# Designing a nanobody against a Thermofilum DUF3194 protein

The target was the DUF3194 domain-containing protein from Thermofilum.

Target sequence: MLADLTEKKAEAVLNEAERLVREIVELLESRLGVDSKLEIVAKVEVDLDWPYTLTVETEASSRSYPRRDLEETINKVVDEALERASQRLKAQGLEVLP

Starting nanobody, numbered sequentially: QVQLQESGGGLVQAGGSLRLSCTVSGRTDDDDSSGWFRQAAGKGREFVAAMRWGVEFTYHTDSVKGRFTISKDSAKNTMYLQMNSLKPEDTAVYYCAHGLGGNLGPSESDFDNWGQGTQVTVSS

Predicted starting complex, target first:
């Protein structure tokens, strides 16, 4: 029982962390356009040490957008994706820390 | 059909570094995952780290945090484990593993195919 609950929590976190990296890339491509010489690098790493920690690194470059506008868009996308992931984890009964 | 071959094991002094490689022949699905497990003499096999092939997503066990880095070269179908600051307790047979069907988790049951293992020995 206890081992099953711990494994289910790890799987839920890992599934949401992977979804997070995919959503960040998809949202950036949608808002910035994929055919504008846009290069996106989004990386998510999970440390399986309780409490589980997600580290998000996101970079993008474009010859079509000013750097300040690009950074603002990245921050908004990351914040939106993190909030969605937090709500989905809470809906599964997990406590999400800031 | 997926076949795994590890390399890069050996003997190293504590504090040293090694890089393990695993060629995953026959992989075609970017939703698949690969990872590393290890088994010390007289102990069960334990999870070390894993990654997804199609996105930059990795996860690892606490005991290797900051010391081991998992990475990939998708063009060569090769996964790597860079091991730094090695300790005698890292001595084990290291296995690479590959999971089909998008499963994620630190459990052996999340991986379907396994390599034969490579010995890493860390002396004091």
């Amino acid at each position: 029982m206890l081992a099953d609950l711990t494994e289910k929590k790890a799987e839920a976190v890992l599934n949401e962390a992977e979804r997070l990296v995919r959503e960040i890339v998809e949202l950036l491509e949608s808002r910035l356009g994929v055919d504008s010489k846009l290069e996106i690098v989004a990386k998510v790493e999970v440390d399986l040490d309780w409490p589980y920690t997600l580290t998000v690194e996101t970079e993008a470059s474009s010859r079509s957008y000013p750097r300040r506008d690009l950074e603002e868009t990245i921050n908004k996308v990351v914040d939106e994706a993190l909030e969605r992931a937090s709500q989905r984890l809470k809906a599964q009964g997990l406590e999400v820390l800031p | 059909q997926v076949q795994l071959q590890e390399s890069g094991g050996g003997l190293v002094q504590a504090g040293g570094s090694l890089r393990l490689s695993c060629t995953v022949s026959g992989r075609t699905d970017d939703d698949d995952s690969s990872g590393w497990f290890r088994q010390a003499a007289g102990k069960g096999r334990e999870f070390v780290a894993a990654m997804r092939w199609g996105v930059e997503f990795t996860y690892h066990t606490d005991s290797v945090k900051g010391r081991f880095t998992i990475s990939k070269d998708s063009a060569k179908n090769t996964m790597y484990l860079q091991m730094n600051s090695l300790k005698p307790e890292d001595t084990a047979v290291y296995y690479c593993a590959h999971g089909l069907g998008g499963n994620l988790g630190p459990s052996e049951s999340d991986f379907d195919n396994w390599g034969q293992g490579t010995q890493v020995t860390v002396s004091s």

All structures and binding changes here were computed predictions, not lab measurements.

## CDR2 and its neighbors

The first design made the substitutions D31P/E56Y/Y59F in the nanobody. Asp31 had formed a salt bridge with target Arg22, Glu56 had touched target Lys43 and paired backbones with Val44, and Tyr59 had rested on target Leu14 and Val46. Predicted binding worsened sharply. No reliable pose emerged to separate the three effects, and the starting sequence remained the running best.

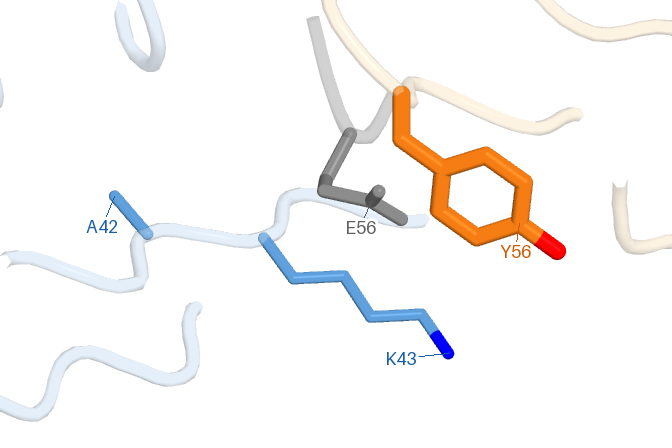
E56Y overlaid on the earlier pose, with the old side chain gray, the new one orange, and target Ala42 and Lys43 blue. Throughout, dashed lines are the polar contacts of just the one model drawn; the text counts only contacts that most of the models share.

R52F replaced a binder arginine that formed a salt bridge with target Glu18 while lying near the like-charged Arg22. With it applied, contact was expected to weaken greatly. The nanobody could not be placed confidently, suggesting that the salt bridge outweighed any repulsion.

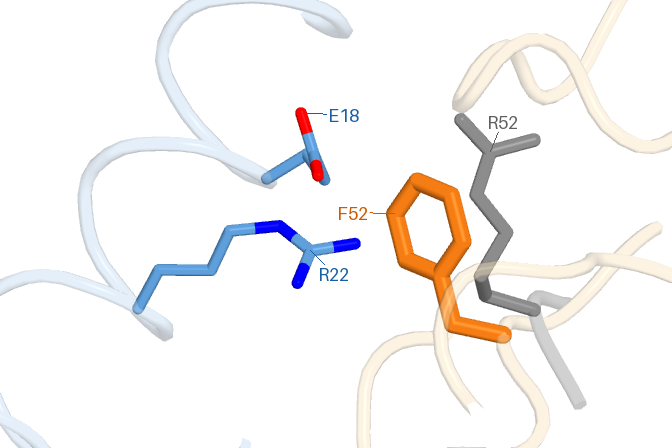
R52F beside target Glu18 and Arg22.

V55P/Y59N/S107H changed binder Val55, which lay against target Val21 and Arg22, along with Tyr59 and Ser107, the latter grazing target Glu7. Bearing these, the binder was predicted to bind far less strongly. Its pose was uncertain; proline may have distorted CDR2, or asparagine may have covered target Leu14 and Val46 poorly.

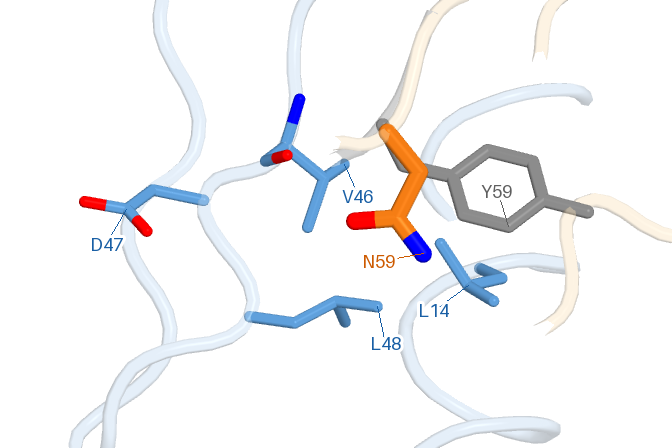
Y59N overlaid on the earlier pose, with target Leu14, Val46, Asp47 and Leu48.

## CDR3 along the target helix

P106Q replaced a CDR3 proline resting on target Leu48. Modelled binding held about level, and the substitution was not kept. Glutamine only brushed that leucine, so close packing there seemed dispensable.

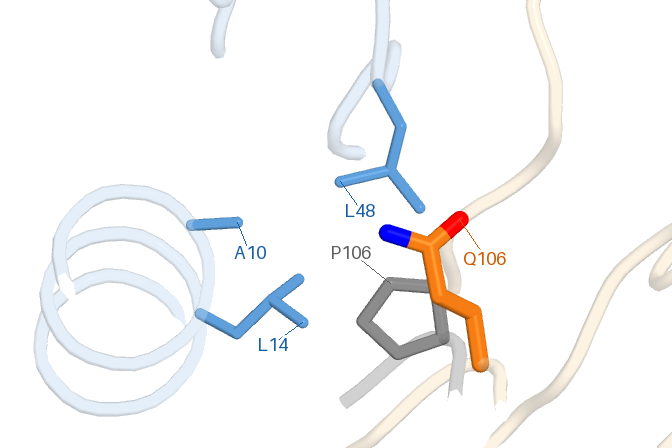
P106Q near target Ala10, Leu14 and Leu48.

Y59H/L104F/D110E altered binder Tyr59 and Leu104, which shared target Leu14, and Asp110, which sat near target Glu11. When these were applied, contact was predicted to weaken severely. No dependable pose resulted. Packing around Leu14 may have suffered, while glutamate preserved the negative charge near Glu11.

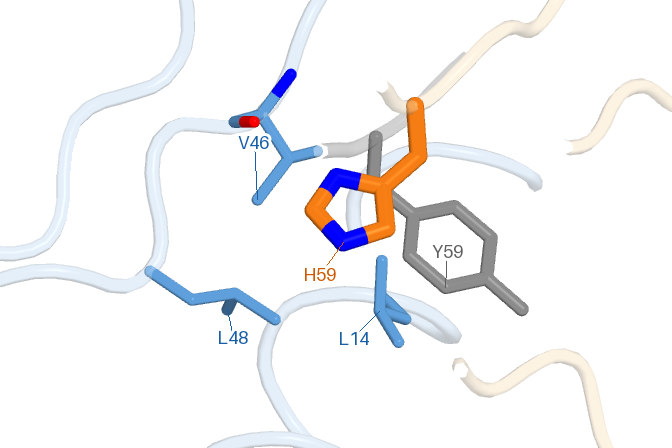
Y59H beside target Leu14, Val46 and Leu48.

R52Y/F57I/Y59F/L104E changed four binder residues around target Leu14 and Glu18, including Phe57, which also reached target Ala17, Val44 and Val46. This design was expected to bind much less strongly. Its placement was unresolved, but removing Glu18's positive partner while adding an acid nearby was plausibly costly.

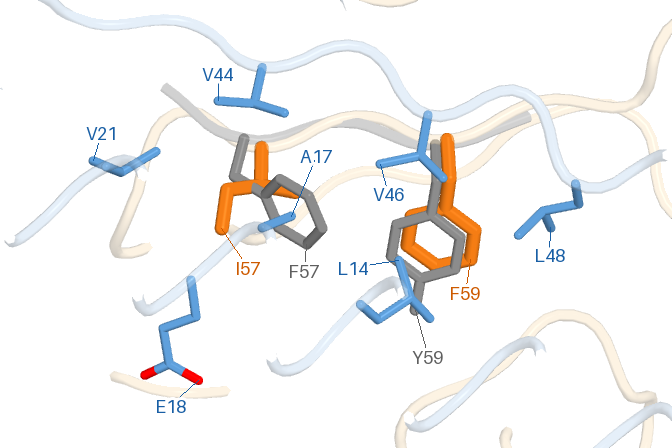
F57I/Y59F among target Leu14, Ala17, Glu18, Val21, Val44, Val46 and Leu48.

D110Y replaced the binder aspartate facing target Glu11. Predicted binding improved, making this the running best. Tyr110 lay against target Glu7 and Glu11 and hydrogen-bonded to the latter, while binder Asn103 gained packing against target Glu11 and hydrogen bonds to it and Asn15. The likely benefit was exchanging charge repulsion for a neutral ring with a hydrogen-bond donor.

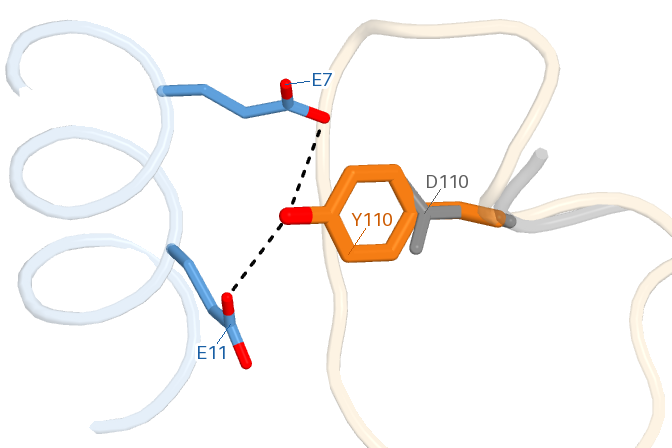
D110Y beside target Glu7 and Glu11.

F57P/N103W/S109V/Y110G changed the broadly packed binder Phe57, both hydrogen-bond partners of target Glu11, and binder Ser109, which skimmed target Glu7. With these in place, contact was expected to weaken drastically. No convincing complex formed. Glycine removed the tyrosine ring and proline may have disturbed CDR2, but neither was tested alone.

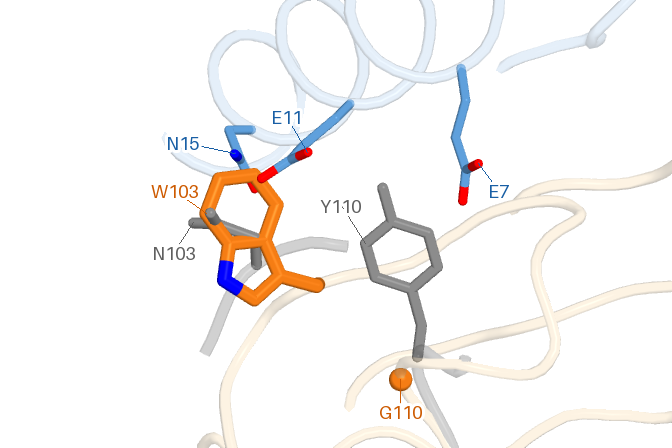
N103W/Y110G overlaid on the earlier pose, with target Glu7, Glu11 and Asn15.

## The strand edge and the adjoining helix

T58P replaced a binder threonine whose backbone hydrogen-bonded to target Val44 and Val46. Bearing proline, the binder was predicted to bind far less strongly. Pro58 touched target Lys43 and Glu45 and kept the Val46 bond but lost the one to Val44, probably because proline has no backbone NH. Hydrogen bonds from binder Asn103 to target Asn15 and binder Tyr110 to target Glu11 also disappeared.

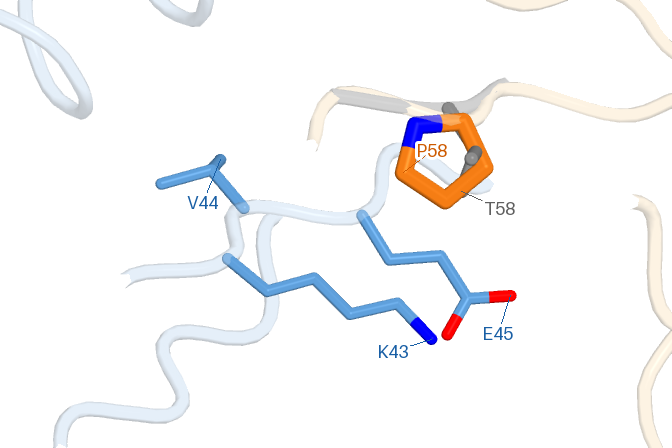
T58P against target Lys43, Val44 and Glu45.

T28I/E56G/F57L/N103P changed binder Thr28, which had no stable contact, Glu56 beside target Lys43, Phe57 between helix and strand, and Asn103 on target Glu11 and Asn15. Computed binding improved, and all four entered the running best.

Ile28 still made no stable contact, and Gly56 lost target Lys43 but retained the backbone bond to Val44. Leu57 kept target Ala17, Glu18 and Val44 while giving up Leu14 and Val46. Pro103 touched target Glu11 without hydrogen bonds, and binder Asp31 now lay near the like-charged target Glu18. These changes, mostly losses, did not explain the gain.

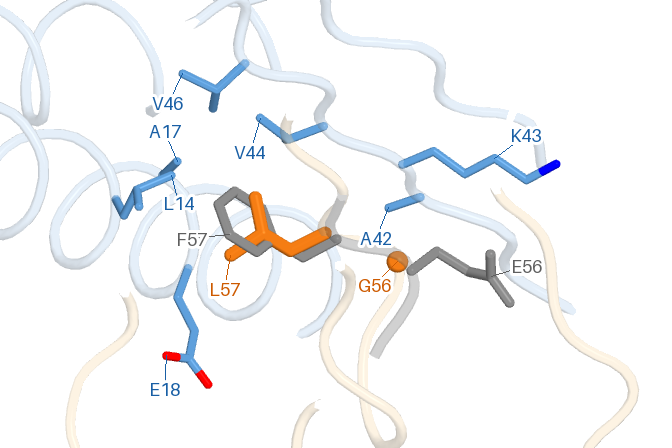
E56G/F57L with target Leu14, Ala17, Glu18, Ala42, Lys43, Val44 and Val46.

V55E replaced the binder valine against target Val21 and Arg22. Once it was applied, modelled contact weakened sharply. There was no trustworthy pose; a carboxylate probably suited neither the nonpolar Val21 nor nearby target Glu18.

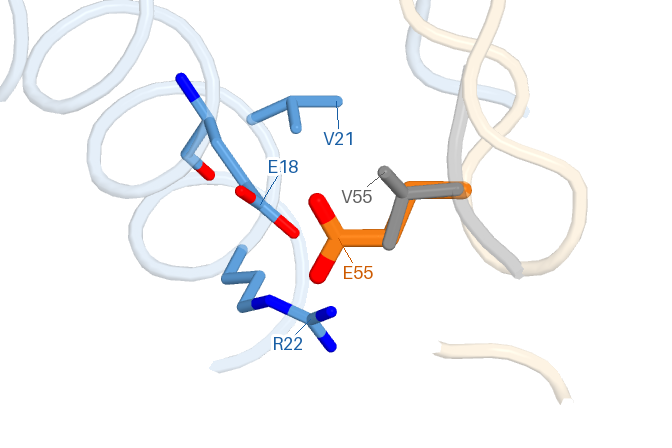
V55E overlaid on the earlier pose, with target Glu18, Val21 and Arg22.

L57W replaced the binder leucine touching target Ala17, Glu18 and Val44. With tryptophan, the binder was expected to bind much less strongly. It found no clear placement, suggesting that a site accepting leucine or phenylalanine could not fit the larger indole.

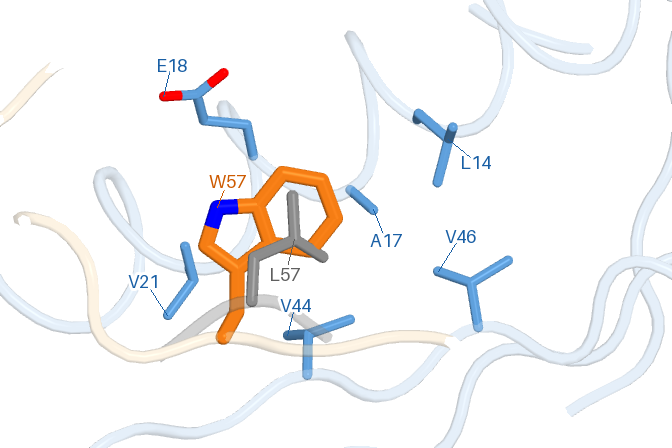
L57W overlaid on the earlier pose, with target Leu14, Ala17, Glu18, Val21, Val44 and Val46.

## Around the helix glutamates

L100S/P103R/S107T changed binder Leu100, which lacked a stable contact, Pro103 on target Glu11, and Ser107, by then hydrogen-bonded to target Glu7. Predicted binding improved, and this became the running best. Thr107 kept that bond and added packing against Glu7, while neither Ser100 nor Arg103 engaged the target consistently. Threonine's extra methyl may have helped, though its effect was not isolated.

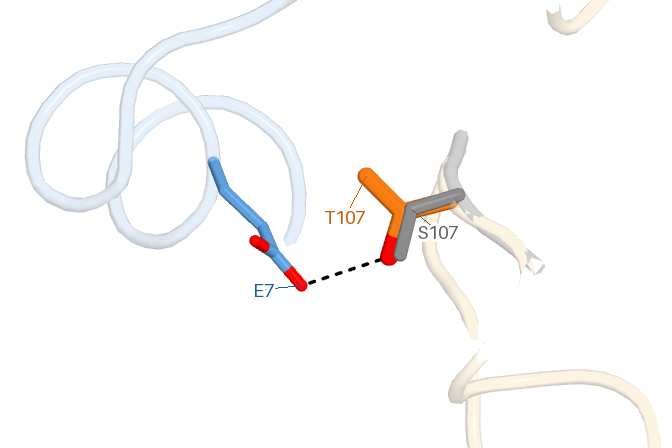
S107T beside target Glu7.

R52N/G56N/Y110A altered the binder's partners for target Glu18, for the Val44 backbone, and for Glu7 and Glu11, respectively. With these applied, contact was predicted to weaken greatly. Asn52 hardly reached Glu18 and Ala110 made no lasting contact, although Asn56 kept its backbone bond and touched target Lys43. Losing the glutamate interactions was the likeliest cause.

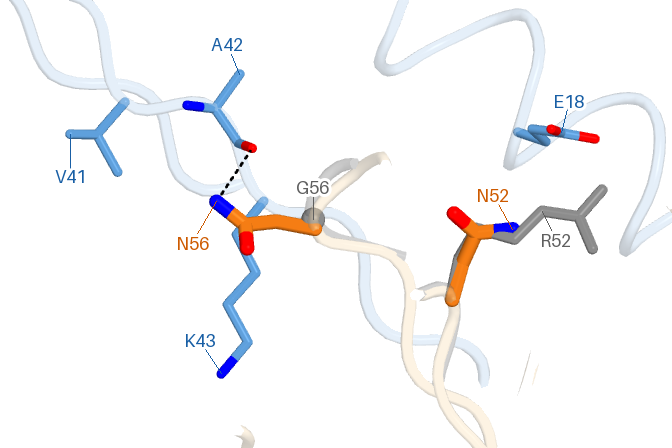
R52N/G56N with target Glu18, Val41, Ala42 and Lys43.

D31G/G56M/L104V changed binder Asp31, now without a stable contact, Gly56 on the target strand, and Leu104 on target Leu14 and Glu18. This binder was expected to bind less strongly. Met56 added target Lys43, Val104 traded target Glu18 for Asn15, and binder Val55 picked up Glu18. The shorter Val104 may have fitted the helix less well, but the contacts gave no clear cause.

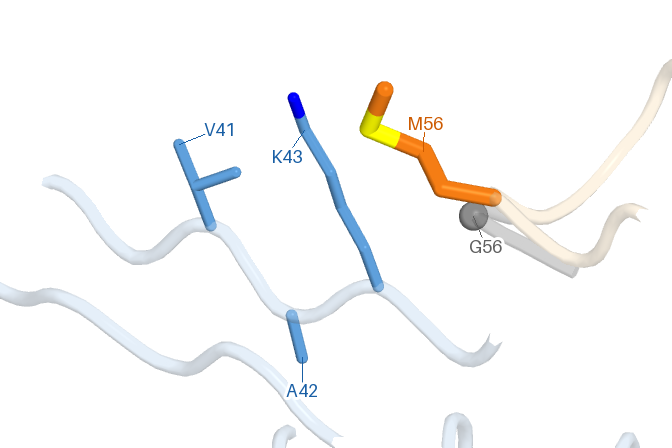
G56M beside target Val41, Ala42 and Lys43.

V55N again replaced the binder valine on target Val21 and Arg22. Computed binding held roughly steady, and the running best kept valine. Asn55 retained Val21, lost Arg22 and hydrogen-bonded to target Glu18. This suggested that V55E had suffered from charge or length more than from polarity.

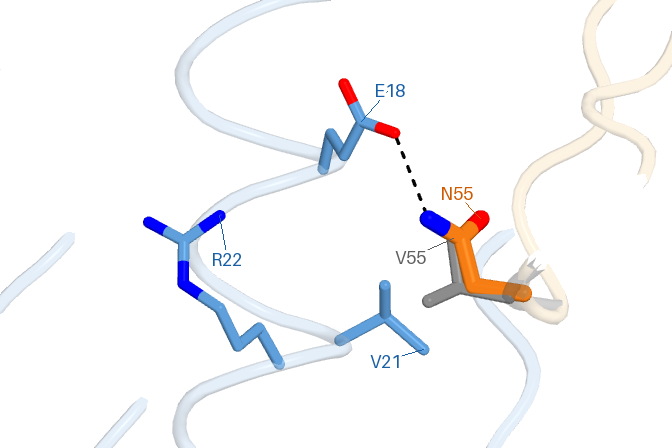
V55N with target Glu18, Val21 and Arg22.

L57T/T58P/L104G/Y110M changed two binder residues contacting target Val44 and two lying along the helix from Glu7 to Glu18. When these were combined, contact was expected to weaken severely. The pose was undetermined. T58P had been damaging alone, and the smaller side chains at 57 and 104 probably sacrificed packing too.

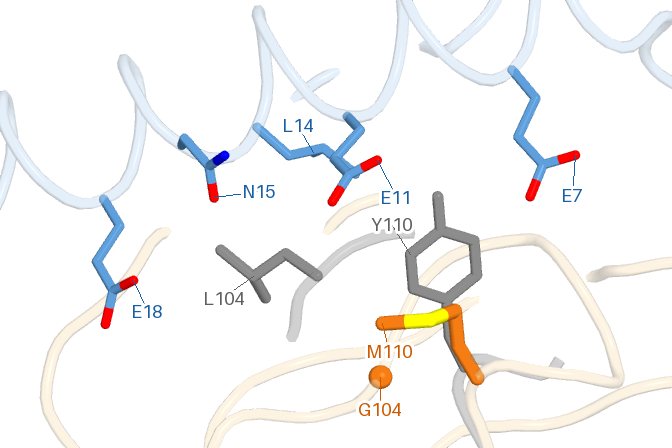
L104G/Y110M overlaid on the earlier pose, with target Glu7, Glu11, Leu14, Asn15 and Glu18.

R52L/L57R/L104F replaced three binder residues that all contacted target Glu18. Bearing these, the binder was predicted to bind far less strongly. No reliable arrangement emerged. Arginine in the largely nonpolar site at 57 apparently could not make up for the salt bridge lost at 52.

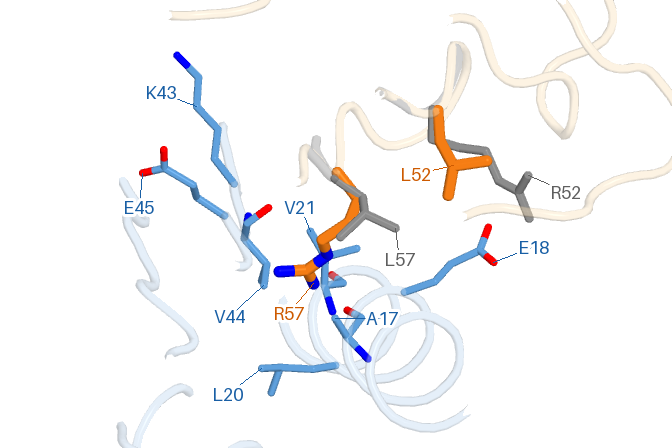
R52L/L57R overlaid on the earlier pose, with target Ala17, Glu18, Leu20, Val21, Lys43, Val44 and Glu45.

## The whole interface

The best design overall carried T28I/E56G/F57L/L100S/N103R/S107T/D110Y. It was predicted to bind far better than the start, with a confidently modelled interface.

Its sequence: QVQLQESGGGLVQAGGSLRLSCTVSGRIDDDDSSGWFRQAAGKGREFVAAMRWGVGLTYHTDSVKGRFTISKDSAKNTMYLQMNSLKPEDTAVYYCAHGSGGRLGPTESYFDNWGQGTQVTVSS

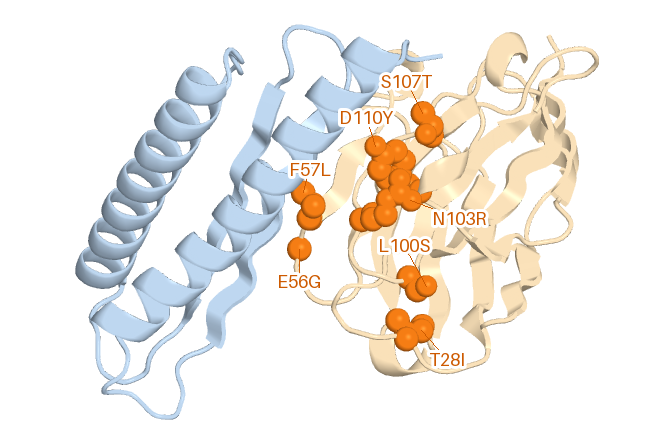
The final complex, with the target pale blue, the binder pale orange, and side chains differing from the start as orange spheres.

The predictions favored a binder that paired its backbone with target Val44, Val46 and Leu48 through Gly56, Thr58 and His60. Beside that pairing, binder Leu57, Tyr59 and Leu104 covered the nonpolar surface around target Leu14 and Ala17, while position 55 accepted valine or asparagine. Binder Phe47 on target Leu48 and the salt bridge from binder Lys65 to target Asp47 persisted but were never varied.

Along the target helix, the preferred partners were positive or neutral hydrogen-bond donors: binder Arg52 for Glu18, Thr107 for Glu7, and Tyr110 for Glu7 and Glu11. Single substitutions argued against phenylalanine at 52, glutamate at 55, tryptophan at 57, proline at 58 and aspartate at 110. The case for keeping Gly56, Tyr59, Leu104 and Thr107 was less direct, because those positions only ever changed alongside others.